The target is a DUF1811 family protein, possibly a single domain of it.

Target sequence: MERRFSEMTPYELTQKIGEFTDKARKAEQMGMINELAVYERKIDMAKAYLMDPESFRPGQIYYVDDRAFKIDHMKGTFAWGTFENSEERHAYPISLLKKEKQ

Starting minibinder: SEARERILRQLNRQIARLPEDFEDAQAFELAYEFMDEVVDAILAARAADGGDDDDEITIEVTLEDDSVTFTVTFASGKTEQFVLDDDEELIQ

This is the structural model for those sequences.
Amino acid sequence: MERRFSEMTPYELTQKIGEFTDKARKAEQMGMINELAVYERKIDMAKAYLMDPESFRPGQIYYVDDRAFKIDHMKGTFAWGTFENSEERHAYPISLLKKEKQ
Amino acid sequence: SEARERILRQLNRQIARLPEDFEDAQAFELAYEFMDEVVDAILAARAADGGDDDDEITIEVTLEDDSVTFTVTFASGKTEQFVLDDDEELIQ
Repeated sequence: MERRFSEMTPYELTQKIGEFTDKARKAEQMGMINELAVYERKIDMAKAYLMDPESFRPGQIYYVDDRAFKIDHMKGTFAWGTFENSEERHAYPISLLKKEKQ
Repeated sequence: SEARERILRQLNRQIARLPEDFEDAQAFELAYEFMDEVVDAILAARAADGGDDDDEITIEVTLEDDSVTFTVTFASGKTEQFVLDDDEELIQ
């Protein structure tokens, strides 16, 4: 396996995001849905390592795909929480959490 | 498809229930990155077992330091295991 995202500098992570973006675009053009999804999720992870987990606050409301999501707790680059009107627990990389609806 | 989305949601629930006390997040990241590939592998294995979209399945997710094991039980009672490791290969 190549180097882990946790071992990369911000410069290396940014370069990887560019590479994954190019591969995602190619996979989309070829109709390779699962390959596209893998590269999109790798971009999510690489972006999460560029962010500061301490800028996210348990108990606060964020948005995942424009749905209100309340953080329960954090570990590493992931946030656990629940969507509005649901007790079902989910975990997402912090790169998917937005402070406002888009 | 609706069947695919149902299994993806079920897989998401199992991943979110995993204990958060592990020291290495690598296996958790692998599970996140490859969820769609795992769902497609599950659908293919159900079809090979003679099942259809209406069959219920059971998914258990187990984390190791560098790998994720998905243990799937089909309506027939047959169990399959899928392993995802550092090489980013899904092995049945």

All structures and binding effects described here were inferred by computation, not observed in experiments.

## Round 1

Ala16→Ile + Gln26→Glu + Tyr32→Trp increased predicted affinity over the starting binder and became the parent sequence for the next round. Ile16 lay against the target's Trp80, His90 and Ala91, while Glu26 added a salt bridge to target Arg4 and a hydrogen bond to Ser6. Trp32 gave up tyrosine's hydrogen bond to target Asp44, but kept its neighbours, reached Leu96 and made a backbone hydrogen bond with Arg41. Fuller nonpolar contact and charge pairing could both have contributed.

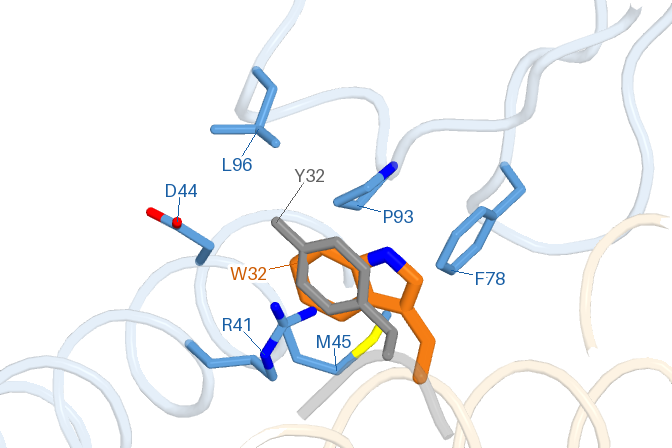
Tyr32→Trp among target Arg41, Asp44, Met45, Phe78, Pro93 and Leu96, with the old side chain gray, the new one orange and the target's residues blue. The close-ups each come from a single predicted structure, whose polar contacts are dashed; the text goes by what most predictions agree on, which may be fewer bonds.

## Round 2

With Glu23→Val + Ala25→Leu, predicted affinity fell sharply. Loop residue 23 went from no lasting contact to grazing target Lys75. Ala25, early in the binder's second helix, had rested against that lysine, whereas leucine met Gly76 instead. Binder Phe28 also lost target Ala91, so the extra bulk may have disturbed the helix's seating.

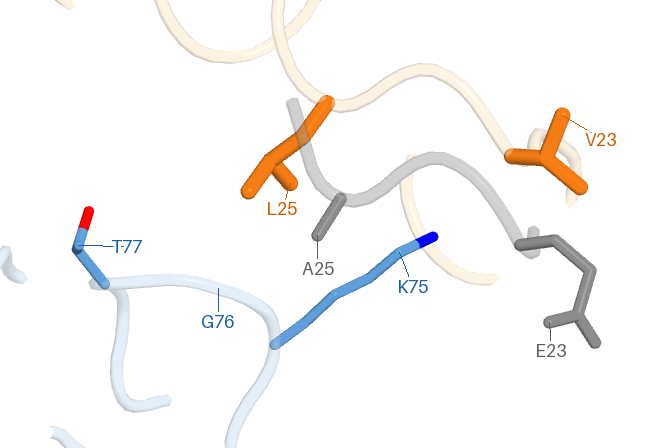
Ala25→Leu and Glu23→Val beside target Lys75, Gly76 and Thr77.

## Round 3

Glu20→Asp + Phe28→Tyr + Asp87→Leu was expected to hurt badly. From the first helix, Glu20 had hydrogen-bonded to target His73 and Lys75 and paired with Arg89; the shorter aspartate only brushed Arg89. Tyr28 kept target Phe78 but lost Trp80 and Ala91, perhaps because a hydroxyl suited that nonpolar patch poorly. Leu87 shed a faint contact with the target's N-terminus.

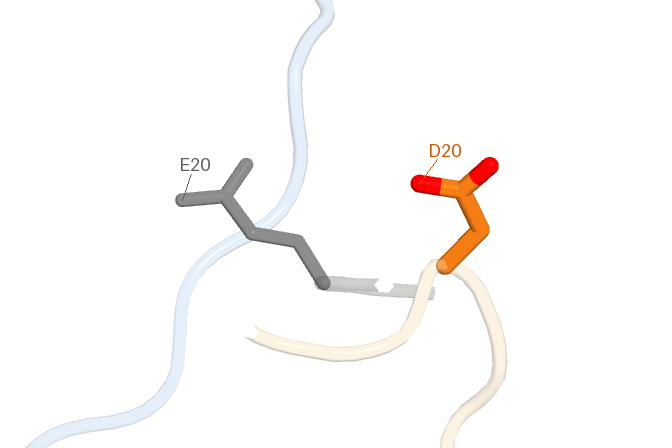
Glu20→Asp, with the old binder laid onto the new pose and no target residue near enough to draw.

## Round 4

Met35→Arg + Glu88→Trp brought a large decrease in predicted affinity. Met35, in the second helix, had leaned on target Arg41, and binder Glu88, in the last strand, on target Arg4. Neither replacement held a steady contact. Putting a positive charge near one arginine and removing a negative charge from another plausibly worked against the binder.

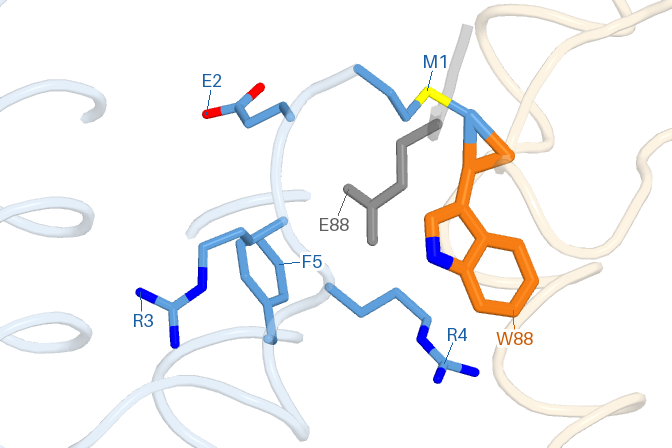
Glu88→Trp near target Met1, Glu2, Arg3, Arg4 and Phe5.

## Round 5

After Ile16→Leu + Phe28→Gly + Asp85→Glu, predicted affinity was far lower. Leu16 touched the same target residues as isoleucine, and position 85 lost only a marginal contact with target Arg4. Gly28, however, abandoned target Phe78, Trp80 and Ala91. Removing that ring and placing flexible glycine in a helix seemed the likeliest cause, although the swap was not tested alone.

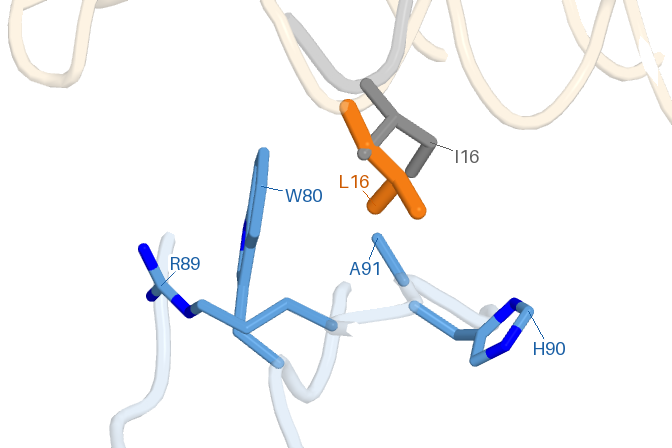
Ile16→Leu against target Trp80, Arg89, His90 and Ala91.

## Round 6

Glu20→Asp + Ala25→Thr + Glu33→Ile decreased predicted affinity. This time Asp20 retained the hydrogen bond to target His73, but again lacked the Arg89 salt bridge. Thr25 stayed against target Lys75. In the second helix, Ile33 still touched target Lys42 and Met45, yet could not pair with the lysine's charge as glutamate had. The lost ionic contacts may explain the decline.

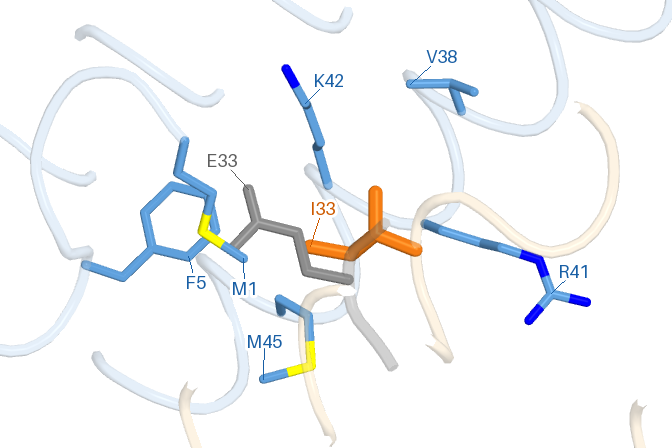
Glu33→Ile among target Met1, Phe5, Val38, Arg41, Lys42 and Met45.

## Round 7

The pair Leu8→Phe + Leu30→Tyr was expected to hurt considerably. Phe8, in the first helix, made firmer contact with target Arg41 than leucine had, while Tyr30 lost a light touch on target Arg4. The binder shifted and its Glu29 came away from target Thr77, suggesting that the larger rings did not fit the earlier arrangement.

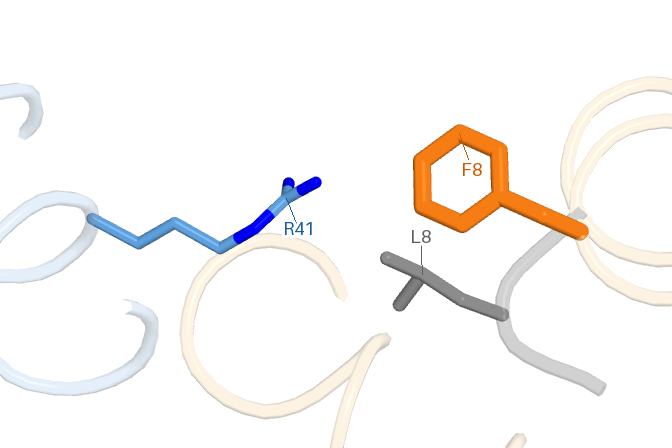
Leu8→Phe next to target Arg41.

## Round 8

Predicted affinity dropped steeply with Leu8→Tyr + Glu37→Asp + Asp85→Tyr. The variant could not be placed reliably on the target, so its contacts were unknown. In the parent sequence, Leu8 and Asp85 had been peripheral, while Glu37 had touched target Val38 and formed a salt bridge with Lys42. Aspartate may have been too short for that job.

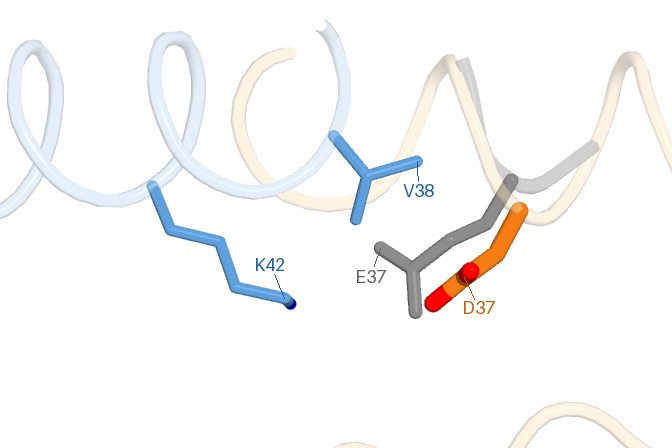
Glu37→Asp near target Val38 and Lys42, with the variant laid onto the earlier design's pose.

## Round 9

Leu30→Arg + Asp36→Ser + Glu88→Asn was expected to help, and this variant became the parent sequence. Arg30 settled against target Arg4 despite their like charges. Ser36 kept target Val38 but gave up Ala37 and the salt bridge to Arg41, and Asn88 moved from target Arg4 to Glu2. Binder Asp66 took over from Asp86 in pairing with target Arg4. These contacts did not readily explain the gain.

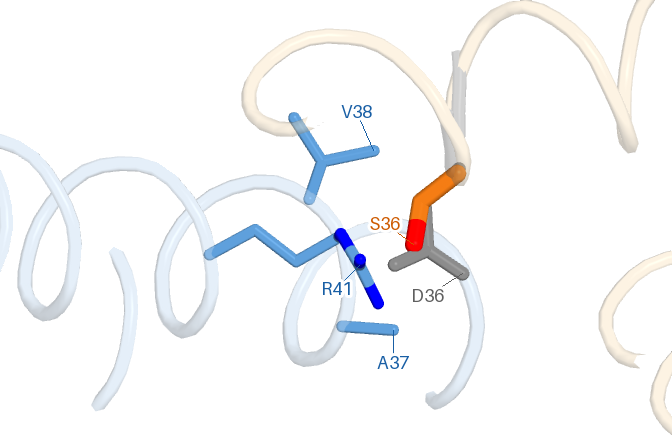
Asp36→Ser beside target Ala37, Val38 and Arg41.

## Round 10

Arg4→Pro + Asp66→Lys lowered predicted affinity greatly. The binder's Arg4 had hydrogen-bonded to target Asn34, whereas proline, which tends to disrupt helices, merely skimmed target Ile33. The charge reversal at loop position 66 removed the salt bridge to target Arg4. Either change could have caused the accompanying shift in pose.

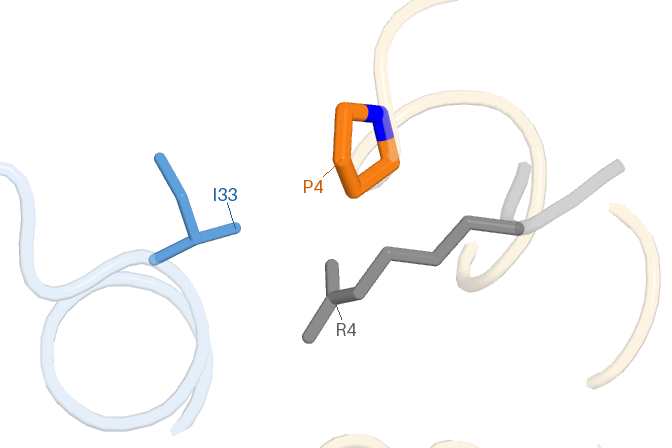
Arg4→Pro near target Ile33, with the old binder laid onto the new pose.

## Round 11

For Ile16→Thr + Asp66→Ile, predicted affinity decreased markedly. Ile16 had sat only loosely on the target in this parent sequence, and threonine actually gained closer contact with Trp80 and His90 and a hydrogen bond to the Arg89 backbone. Ile66 could not pair with target Arg4, and binder Asp86 lost its backbone hydrogen bond there too. As in round 10, weaker anchoring at that arginine was a plausible cause.

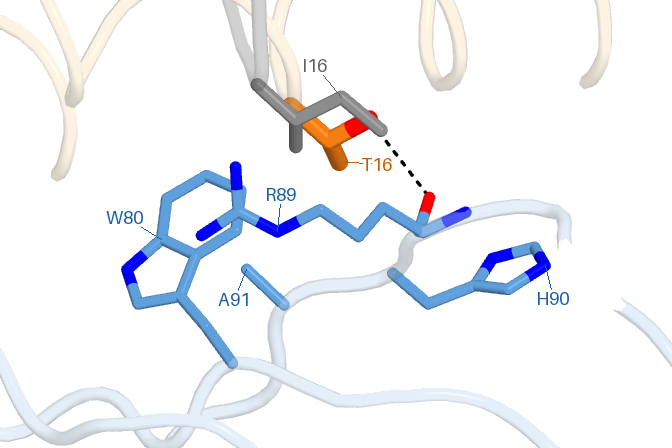
Ile16→Thr against target Trp80, Arg89, His90 and Ala91.

## Round 12

Leu8→Lys + Glu23→Asn + Glu89→Asn was expected to hurt. Lys8 lost leucine's slight contact with the like-charged target Arg41, while Asn23 remained at the fringe of target Lys75. Binder Glu89 had hydrogen-bonded to the backbone of target Met1, which asparagine scarcely reached. Each swap also made the binder more positive, possibly a poor match for this basic surface.

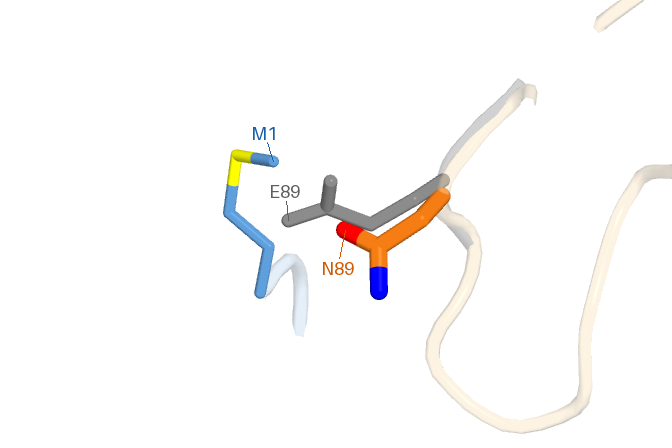
Glu89→Asn beside target Met1.

## Round 13

With Arg13→His + Phe28→Gly + Glu37→Arg came a steep fall in predicted affinity. No dependable binding arrangement emerged. Arg13 had only grazed target Glu88, but the other swaps removed the ring that met target Phe78, Trp80 and Ala91 and reversed the charge that paired with Lys42. Either loss might have been enough.

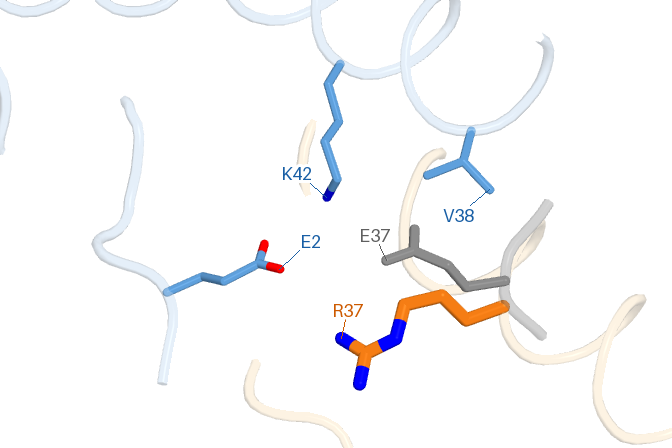
Glu37→Arg near target Glu2, Val38 and Lys42, with the variant laid onto the earlier design's pose.

## Round 14

Pro19→Tyr + Trp32→Leu + Asn88→Tyr left predicted affinity much lower. The binder adopted a different pose, in which Leu32 touched target Arg41 and Lys42 but missed Met45, Phe78, Pro93 and Leu96. Tyr19 brushed target Trp80 and Ala91, and Tyr88 met target Arg4 instead of Glu2. Leucine was probably too small to replace tryptophan, though the new pose complicated the comparison.

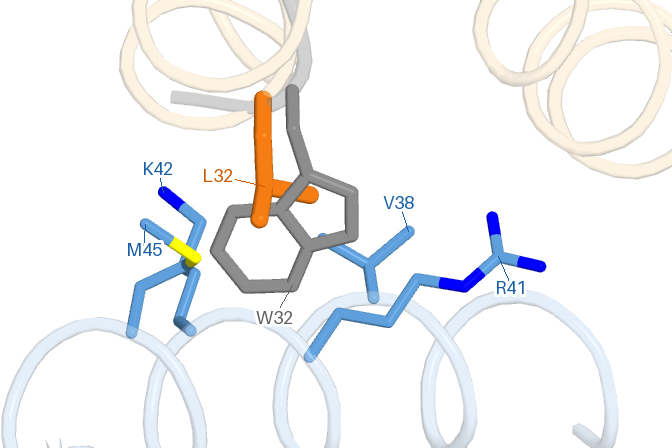
Trp32→Leu near target Val38, Arg41, Lys42 and Met45, with the old binder laid onto the new pose.

## Round 15

Pro19→Glu + Val72→Ala raised predicted affinity and was carried forward as the parent sequence. Pro19, late in the first helix, had made no lasting contact. Glutamate formed salt bridges with target Lys75 and Arg89, hydrogen-bonded to His73 and lay against Trp80. Strand position 72 stayed off the interface, so the new acid seemed the likelier contributor, although an effect on the binder's fold remained possible.

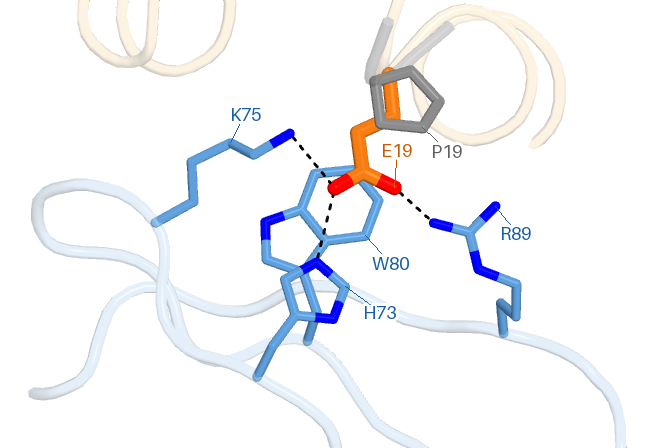
Pro19→Glu among target His73, Lys75, Trp80 and Arg89.

## Round 16

Glu19→Arg + Trp32→Tyr + Asp87→Asn was expected to hurt substantially. Arg19 lost all of glutamate's contacts, consistent with repulsion from target Lys75 and Arg89, and binder Glu20 lost its Lys75 salt bridge. Tyr32 restored the hydrogen bond to target Asp44 but gave up Leu96. Asn87 gained contact with target Met1 and a backbone hydrogen bond with Glu2, which apparently did not compensate.

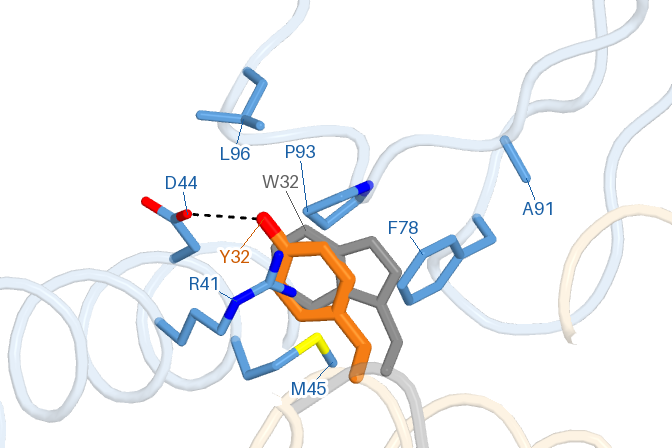
Trp32→Tyr among target Arg41, Asp44, Met45, Phe78, Ala91, Pro93 and Leu96.

## The final design and the target's preferences

The round 15 design was the best overall, with a confidently modelled interface and far higher predicted affinity than the start. It carried Ala16→Ile + Pro19→Glu + Gln26→Glu + Leu30→Arg + Tyr32→Trp + Asp36→Ser + Val72→Ala + Glu88→Asn.

Final sequence: SEARERILRQLNRQIIRLEEDFEDAEAFERAWEFMSEVVDAILAARAADGGDDDDEITIEVTLEDDSVTFTATFASGKTEQFVLDDDNELIQ

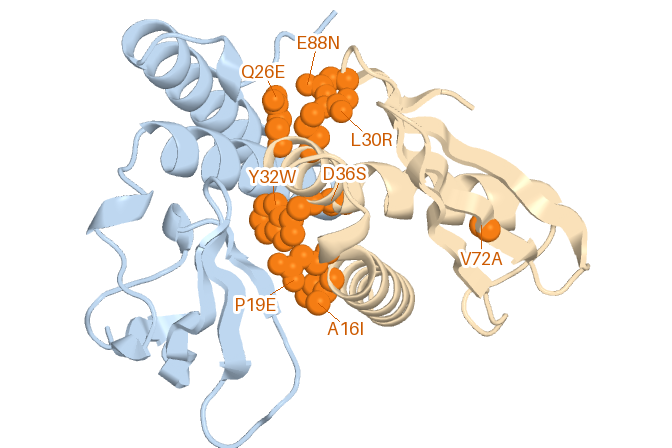
The final complex, with the target pale blue, the binder pale orange and side chains differing from the start as orange spheres.

Because swaps always came in groups, the preferences at single positions remained inferences. The predictions favored an aromatic centre on the binder's second helix: Phe28 against target Phe78, Trp80 and Ala91, and Trp32 against Arg41, Met45, Phe78, Pro93 and Leu96. Beside it, Ile16 covered target Trp80 and His90, and the small Ala25 fitted against Lys75.

Around that centre, they favored acids facing the target's basic residues: Glu19 for Lys75 and Arg89, Glu20 for Lys75, Glu26 for Arg4, and Glu33 and Glu37 for Lys42. Asp66 also appeared worth keeping, although its pairing with target Arg4 was not present in every model. Binder Glu29 added hydrogen bonds to target Tyr49 and Thr77, and binder Arg4 one to Asn34.

The predictions disfavored variants that shrank the aromatic residues, shortened Glu20 or Glu37, placed rings at binder position 8, or put positive charges at 19, 35, 37 or 66. Charge matching was not absolute, since Arg30 and Ser36 arrived in an improved design, but the target generally favored well-fitted aromatic side chains surrounded by acids long enough to reach its lysines and arginines.